# Side-chain requirements of a nanobody designed against the phosphocarrier protein HPr

HPr is a small bacterial protein best known for relaying phosphoryl groups in the phosphotransferase system. The site considered here comprises its N-terminus, the β-strand that follows and the neighbouring helical surface.

Target sequence: MARLERMFLIVNTLGLHARAAAQLVQTANRYRAEVQVTKDGAEVNGKSIMGVLTLAAAKGTQIVVACEGEDAQAAMDALAKVIENGFGEK

Starting nanobody (VHH) sequence: EVKLVESGGGLVQPGGSLRLSCAASGFTFRIDSMGWYRQTPGKQRDLVADIKSDGSIKYGDSVKGRFTISRDNTKNTVYLQMNSLKPEDTAVYYCAAKVLYPRYDIYWGQGTQVTVSS

This is the structural model for those sequences.
């Protein structure tokens, strides 16, 4: 089973602050696939709120999301929707 | 289910040769390129060779002239012929497939160990 990776740009003004990080984590937790998020070589568990918050990903930051598991494509598609929509924020 | 299956790694003496294979299956979108990256512990994955669907090829500087990538489009398989192997070529070699549409996605295999040692 392949490991799927996709790069995203953080587009919302506040970046991965508490509310946005919670949406990412809640989305990731709907899927069985492992989810990792990487910024500047630092990889964190995408299902851990503390992990995602420590990335401190601001607007304009590139992150890489990796998904591995039977539902990895579905997990990636759902995460892409949330991230690219700026977590519903300006 | 998307799969990338690498084979052909192993232990070889300096100056020796190995041939790696990677077979892709389960893709619903066109694979825009396939290639090989290598990684040693504590370092980032480095490009070894990449071949696009139009046949264009890119090599990493340290392997140019020694390694040759080729592709069998009928089998969705890429090969890496590694000649004149050196101890610094020791690494885990990962097959990668890149899909550009509808989204830019990178798919990675599990990796195969190549060890060049006396």
């Amino acid at each position: 089973m392949a490991r799927l990776e996709r790069m995203f740009l953080i587009v919302n003004t506040l970046g991965l602050h508490a509310r946005a990080a919670a949406q990412l984590v809640q989305t990731a937790n709907r899927y069985r696939a492992e989810v990792q998020v990487t910024k500047d070589g630092a990889e964190v568990n995408g299902k851990s709120i503390m992990g995602v918050l420590t990335l401190a990903a601001a607007k304009g930051t590139q992150i890489v999301v990796a998904c591995e598991g039977e539902d990895a494509q579905a997990a990636m598609d759902a995460l892409a929707k949330v991230i690219e929509n700026g977590f519903g924020e300006k | 289910e998307v799969k990338l299956v690498e084979s052909g790694g192993g232990l070889v003496q300096p100056g020796g040769s190995l041939r790696l294979s990677c077979a892709a299956s389960g893709f619903t979108f066109r694979i825009d390129s396939m290639g090989w990256y290598r990684q040693t512990p504590g370092k980032q994955r480095d490009l070894v060779a990449d071949i696009k669907s139009d046949g264009s090829i890119k090599y990493g500087d340290s392997v140019k002239g020694r390694f040759t990538i080729s592709r069998d489009n009928t089998k969705n398989t890429v090969y890496l012929q590694m000649n004149s192997l050196k101890p610094e070529d020791t690494a885990v070699y990962y097959c990668a497939a890149k899909v550009l549409y509808p989204r830019y996605d990178i798919y990675w295999g599990q990796g195969t160990q190549v060890t060049v040692s006396s």

None of these binders has been made or assayed; all structures and binding effects are computed. Residues are numbered sequentially along each chain, not by an antibody scheme.

In the starting model, binder Ile106 in CDR3 and Trp108 in the adjoining framework form backbone hydrogen bonds with the target strand, at Glu5 and Arg3 respectively. Nearby CDR3 side chains meet target Ala2, Leu4 and Arg6 and reach the helical residues Gln73 and Glu84. Framework residues Glu1, Val2 and Gln110 engage the target's N-terminus. Each variant alters the binder and is compared with the baseline, the best design up to that point.

## 1. Variant p.Asp105Asn

Binder Asp105, in CDR3, rests against target Leu4 and forms a salt bridge with target Arg6. Its change to asparagine can be called a predicted loss for binding, and the starting design remains the baseline. The variant has no reliably modelled position on HPr. Since asparagine has nearly the shape of aspartate, the missing negative charge is the likely cause.

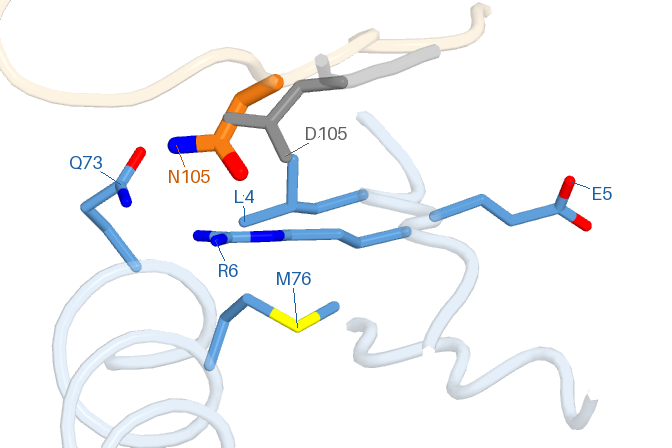
The p.Asp105Asn change beside target Leu4, Glu5, Arg6, Gln73 and Met76, with the old side chain in gray, the new one in orange and target residues in blue. Only one of the repeated predictions is pictured each time, with dashes for its possible hydrogen bonds; only those that persist from model to model count as bonds in the text.

## 2. Variant p.Tyr107Leu

Binder Tyr107, also in CDR3, lies against target Ala2 and Leu4 and hydrogen-bonds to target Gln73. If leucine is engineered in here, HPr is expected to find the nanobody a far looser partner, so the change is not kept. No dependable complex emerges. Leucine is hydrophobic, but probably cannot cover the surface that a flat aromatic ring does.

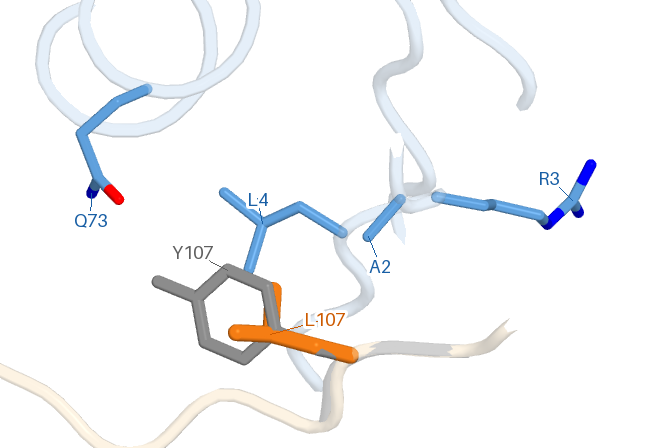
The p.Tyr107Leu variant laid onto the earlier design's pose, with target Ala2, Arg3, Leu4 and Gln73.

## 3. Variant p.Tyr104Arg

Binder Tyr104, in CDR3, makes only glancing contact with target Glu5 and Arg6. For predicted binding, its change to arginine is highly beneficial, and this variant becomes the baseline. Arg104 is just as peripheral to the same residues, so the contacts do not explain the gain. Longer-range electrostatics or an effect on loop conformation is possible, but neither is demonstrated.

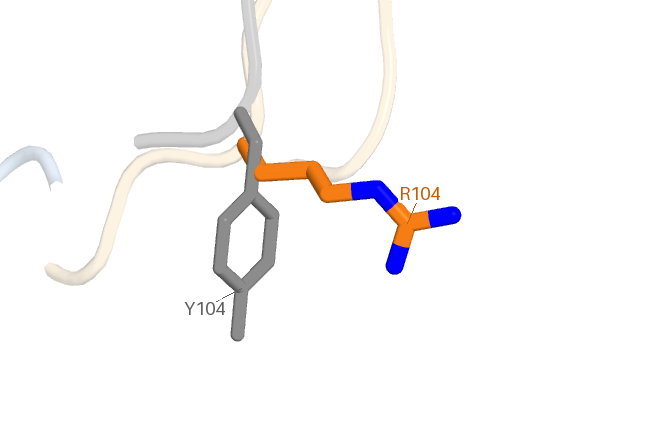
The p.Tyr104Arg change, with no target residue near enough to be drawn.

## 4. Variant p.Arg103Tyr

Binder Arg103, in CDR3, forms a salt bridge with target Glu84 while lying against the like-charged target Arg6. Carrying tyrosine instead, the binder forms a modelled interaction that roughly matches that of the baseline, and the change is not adopted. Tyr103 keeps the contact with Arg6 but has neither the salt bridge nor the repulsion. These two effects may approximately cancel.

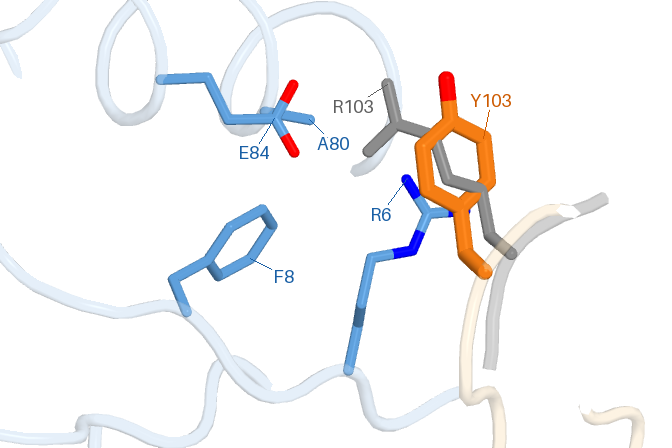
The p.Arg103Tyr change with target Arg6, Phe8, Ala80 and Glu84.

## 5. Variant p.Asp105Glu

This change adds a methylene group to binder Asp105, which touches target Leu4 and pairs with target Arg6. Swapping in glutamate is predicted to leave the nanobody a much weaker binder, and aspartate stays. Glu105 retains both interactions and also presses against Arg6, so no lost contact accounts for the result. The longer side chain may fit only with strain; charge alone appears insufficient.

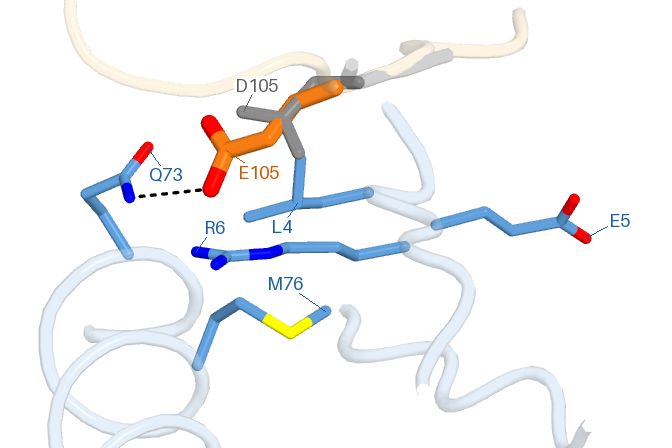
The p.Asp105Glu change with target Leu4, Glu5, Arg6, Gln73 and Met76.

## 6. Variant p.Tyr107Gly

Glycine removes the whole side chain through which binder Tyr107 meets target Ala2, Leu4 and Gln73. The change counts as a heavy loss for predicted binding and is discarded. The model cannot settle on a bound arrangement. Removing the ring presumably leaves the nonpolar patch uncovered, and added flexibility may disturb the backbone pairing on either side.

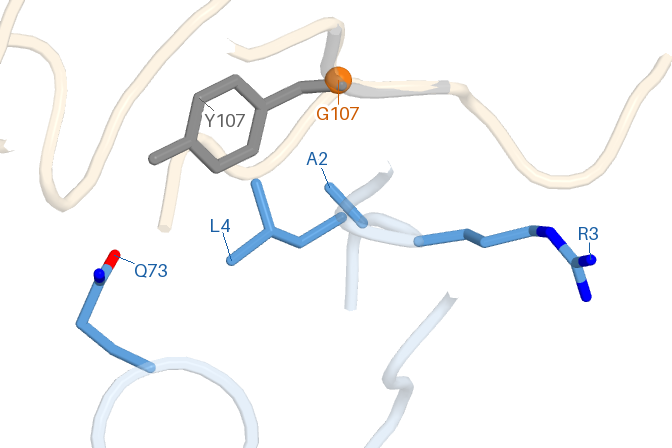
The p.Tyr107Gly variant laid onto the earlier design's pose, with target Ala2, Arg3, Leu4 and Gln73.

## 7. Variant p.Asp105Pro

Proline replaces binder Asp105, the neighbour of target Leu4 and charge partner of target Arg6. With this change built in, HPr is predicted to hold the binder far more loosely, and the baseline stands. The variant's placement is uncertain. Proline lacks the carboxylate, and its ring may also distort the backbone just before the segment that pairs with the target strand.

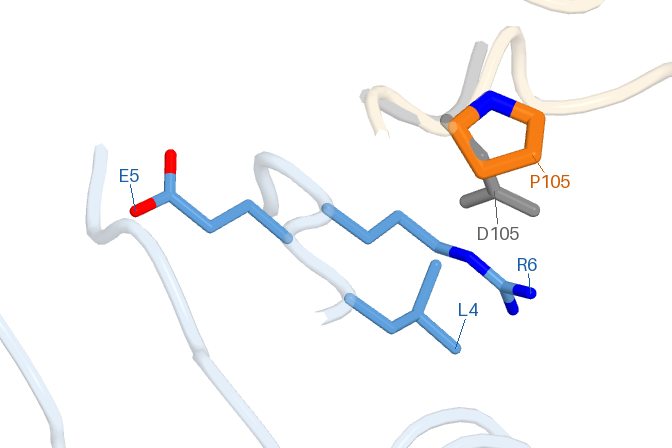
The p.Asp105Pro variant laid onto the earlier design's pose, with target Leu4, Glu5 and Arg6.

## 8. Variant p.Tyr107Leu with Arg104 present

Leucine again replaces the binder tyrosine that contacts target Ala2, Leu4 and Gln73, now in the baseline containing Arg104. For computed binding, the change is severely harmful and is not retained. As before, no trustworthy geometry results. Whatever Arg104 contributes, it apparently cannot compensate for the missing ring.

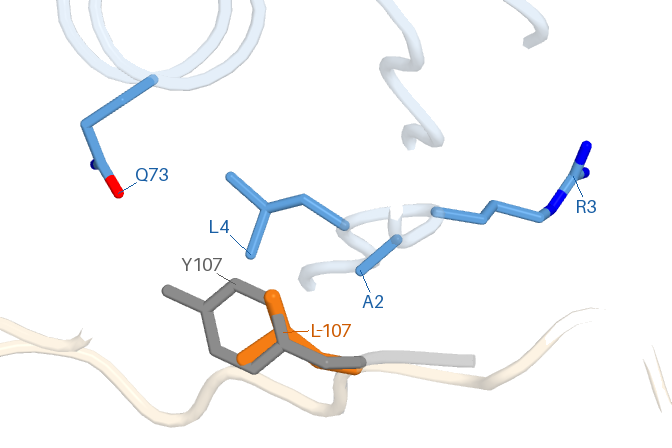
The p.Tyr107Leu change with target Ala2, Arg3, Leu4 and Gln73.

## 9. Variant p.Tyr107Asn

Binder Tyr107 combines nonpolar contact at target Ala2 and Leu4 with a hydrogen bond to target Gln73. Carrying asparagine there, the binder forms a predicted interaction far weaker than that of the baseline, which is kept. New contacts cannot be assigned reliably. A capacity for hydrogen bonding, on so short a side chain, seems no substitute for aromatic surface.

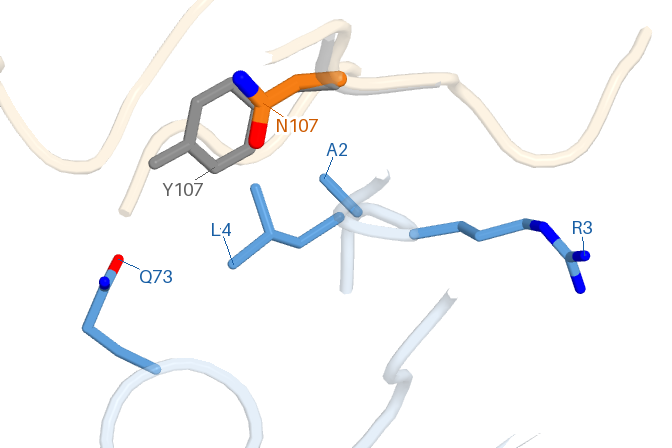
The p.Tyr107Asn variant laid onto the earlier design's pose, with target Ala2, Arg3, Leu4 and Gln73.

## 10. Variant p.Tyr107Val

Here a β-branched residue takes the place of binder Tyr107 opposite target Ala2, Leu4 and Gln73. Swapping in valine is expected to leave a much poorer binder, so tyrosine remains. The complex is poorly defined. Taken with the leucine variants, this suggests that hydrophobicity is not enough without the breadth of a ring.

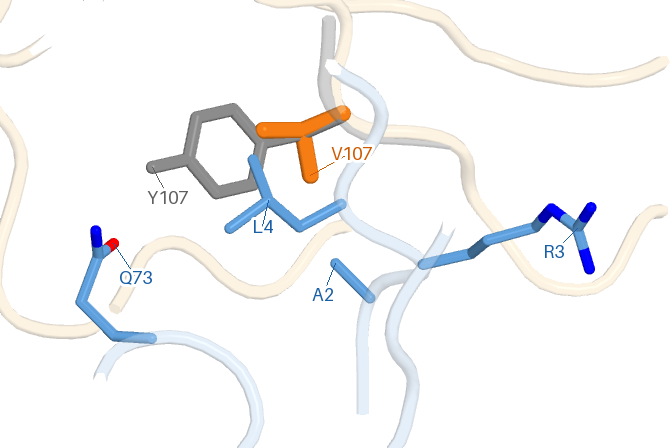
The p.Tyr107Val variant laid onto the earlier design's pose, with target Ala2, Arg3, Leu4 and Gln73.

## 11. Variant p.Arg103Leu

Leucine replaces binder Arg103, which runs alongside target Arg6 and pairs with target Glu84. The change amounts to a major setback for predicted binding and is dropped. No convincing bound structure is obtained. Loss of the salt bridge cannot be the whole explanation, because tyrosine also loses it and is tolerated. A shorter, wholly nonpolar side chain may be ill suited to these charged surroundings.

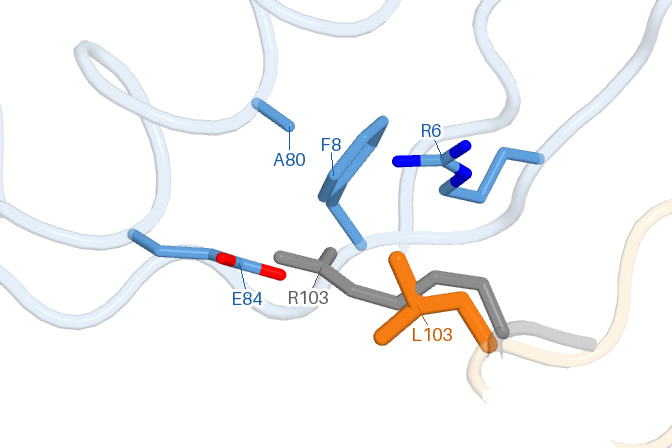
The p.Arg103Leu change with target Arg6, Phe8, Ala80 and Glu84.

## 12. Variant p.Ile106Thr

Binder Ile106, in CDR3, hydrogen-bonds to target Glu5 backbone to backbone. If threonine is introduced, HPr is predicted to find the nanobody an essentially unchanged partner, and the baseline keeps isoleucine. Thr106 preserves the backbone bond, which plausibly explains why another β-branched residue serves. Elsewhere, binder Tyr107 loses its hydrogen bond to target Gln73, suggesting that this bond contributes little.

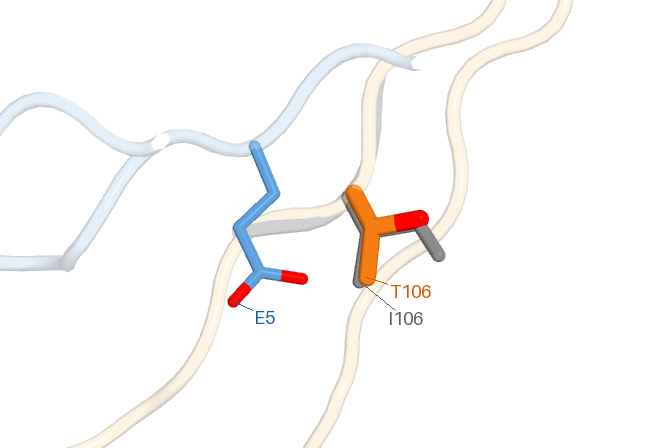
The p.Ile106Thr change with target Glu5.

## 13. Variant p.Asp105Asn with Arg104 present

The neutral amide again replaces binder Asp105 at its contact with target Leu4 and Arg6, this time next to binder Arg104. For modelled binding, the change is strongly detrimental and is not carried forward. The binding geometry is again unresolved. An unfavourable result in both backgrounds supports the inference that a negative charge is needed opposite Arg6.

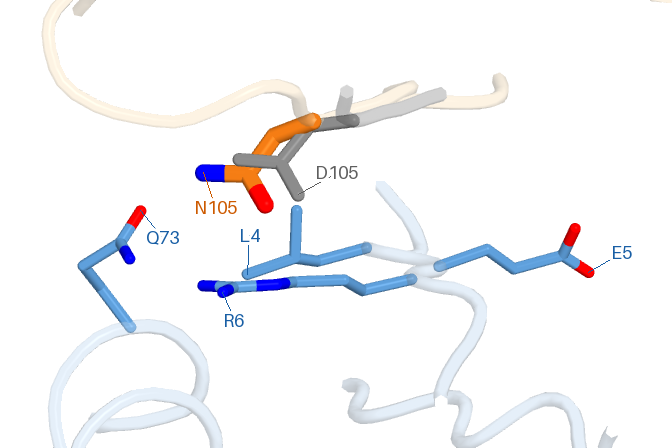
The p.Asp105Asn change with target Leu4, Glu5, Arg6 and Gln73.

## 14. Variant p.Arg103Ile

Isoleucine replaces binder Arg103, which contacts target Arg6 and Glu84. With this change, the binder's computed interaction is far weaker than that of the baseline, and arginine is retained. The variant cannot be positioned with any certainty. As with leucine, a branched hydrocarbon probably lacks the reach or the polar end that arginine and tyrosine share.

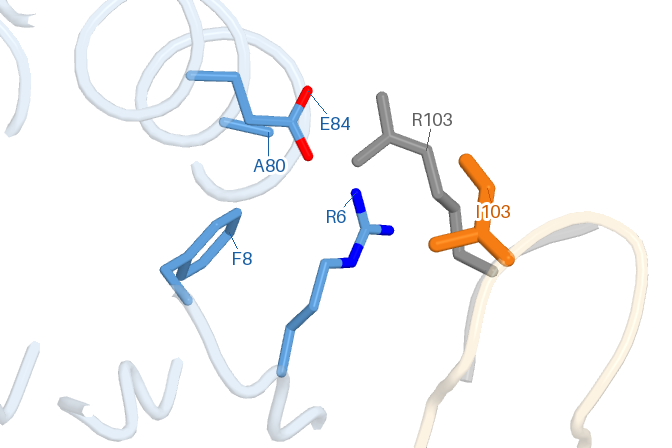
The p.Arg103Ile change with target Arg6, Phe8, Ala80 and Glu84.

## 15. Variant p.Asp105Phe

Binder Asp105 adjoins both a nonpolar target residue, Leu4, and a charged one, Arg6. Swapping in phenylalanine is predicted to make the nanobody a far weaker binder, and the change is set aside. The model offers no credible interface. Although an aromatic ring can in principle associate with both leucine and arginine, here it is probably too bulky, and it cannot form the salt bridge.

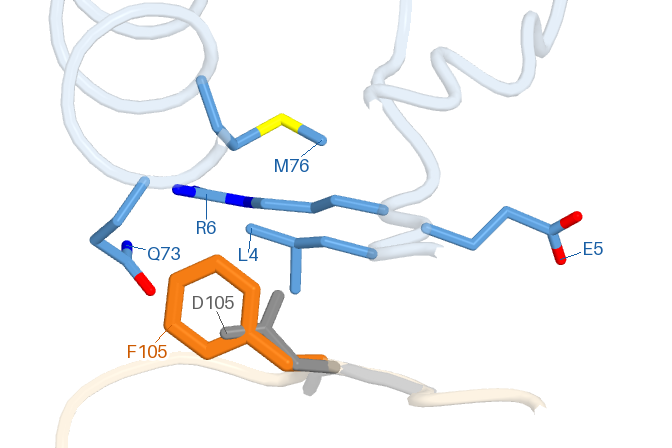
The p.Asp105Phe change with target Leu4, Glu5, Arg6, Gln73 and Met76.

## 16. Variant p.Asp105Tyr

Tyrosine places a hydroxyl-bearing ring where binder Asp105 meets target Leu4 and Arg6. This can be called a large predicted loss for binding, and the baseline is unaltered. The bound arrangement remains in doubt. The hydroxyl apparently cannot stand in for a compact carboxylate, consistent with a position sensitive to both size and charge.

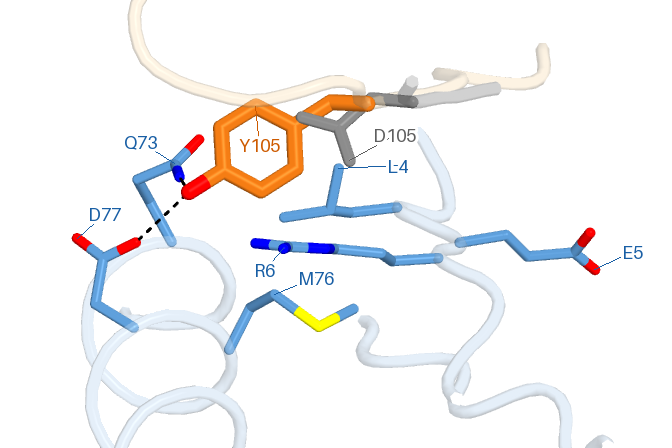
The p.Asp105Tyr change with target Leu4, Glu5, Arg6, Gln73, Met76 and Asp77.

## 17. Variant p.Tyr107Trp

Tryptophan replaces binder Tyr107, which covers target Ala2 and Leu4 and hydrogen-bonds to target Gln73. If this change is engineered in, HPr is expected to find the nanobody a tighter partner, and the variant becomes the baseline. Trp107 still lies against Ala2 and Leu4, but the bond to Gln73 disappears, as does a backbone hydrogen bond between binder Val2 and target Ala2. The larger indole probably covers the nonpolar patch well enough to outweigh these losses.

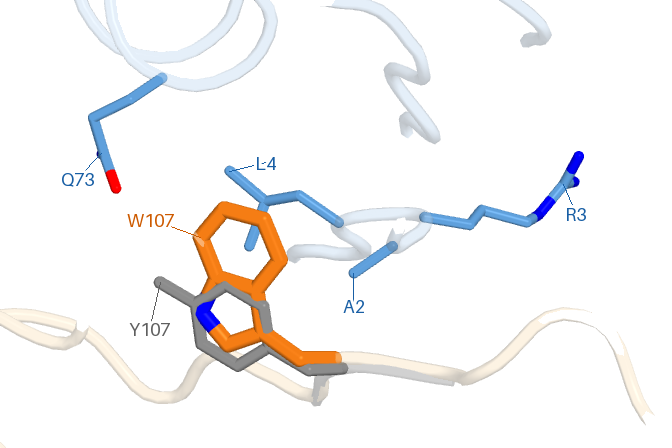
The p.Tyr107Trp change with target Ala2, Arg3, Leu4 and Gln73.

## 18. Variant p.Arg103Lys

Lysine replaces binder Arg103, which bridges to target Glu84 and sits close to the positive charge of target Arg6. Carrying lysine, the binder forms a predicted interaction about equal to that of the baseline, so arginine stays. Lys103 keeps the salt bridge and the contact with Arg6, without the close approach of like charges. Relieving that repulsion seems to bring little net benefit, and either long basic residue appears adequate.

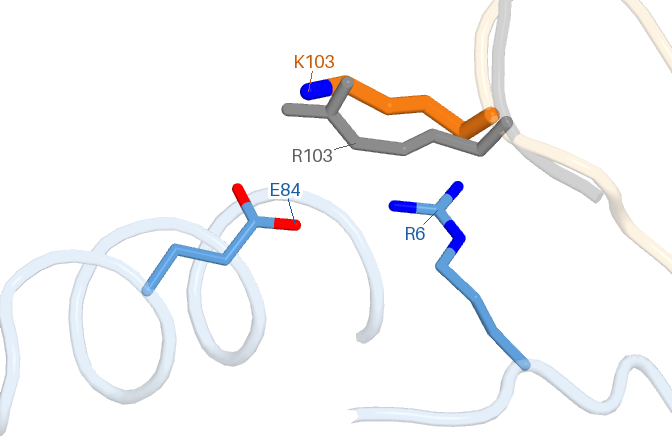
The p.Arg103Lys change with target Arg6 and Glu84.

## The best design and the preferences of HPr

The best design in the series is p.Tyr104Arg/p.Tyr107Trp. It is predicted to bind far better than the starting nanobody, and its interface is modelled with confidence.

Final sequence: EVKLVESGGGLVQPGGSLRLSCAASGFTFRIDSMGWYRQTPGKQRDLVADIKSDGSIKYGDSVKGRFTISRDNTKNTVYLQMNSLKPEDTAVYYCAAKVLYPRRDIWWGQGTQVTVSS

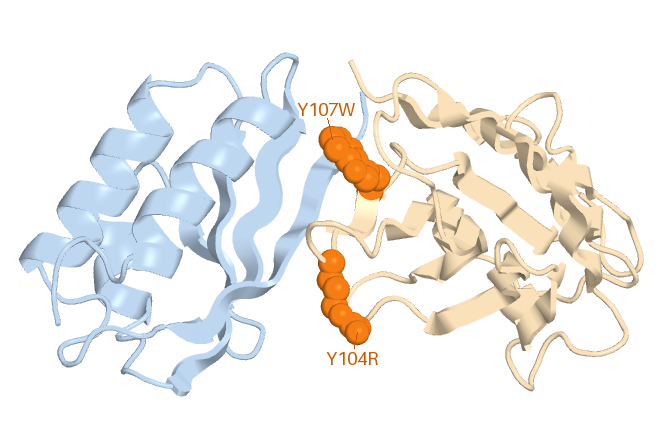
The whole final complex, with the target in pale blue, the binder in pale orange and the side chains changed by p.Tyr104Arg/p.Tyr107Trp as orange spheres.

The predictions favour a binder that pairs its backbone with the first strand of HPr through positions 106 and 108, with isoleucine or threonine serving at 106. In the final model, binder Trp108 also contacts and hydrogen-bonds to target Glu5, binder Glu1 touches target Met1, and binder Gln110 hydrogen-bonds to target Met1 and Glu68. These framework positions are not varied, so their side-chain preferences remain unknown.

Among the CDR3 side chains, positions 105 and 107 appear to carry the interface. Position 105 favours aspartate opposite target Arg6, and neutral, bulky or backbone-restricting replacements are best avoided, as is the longer glutamate. Position 107 favours a large aromatic ring over target Ala2 and Leu4, tryptophan above tyrosine, even without a hydrogen bond to target Gln73. Small or aliphatic residues there are strongly disfavoured.

At binder position 104, the predictions much prefer arginine to tyrosine, for reasons the contacts do not reveal. At position 103, near target Arg6 and Glu84, they favour a long side chain with a charged or polar end, such as arginine, lysine or tyrosine, and argue against leucine and isoleucine.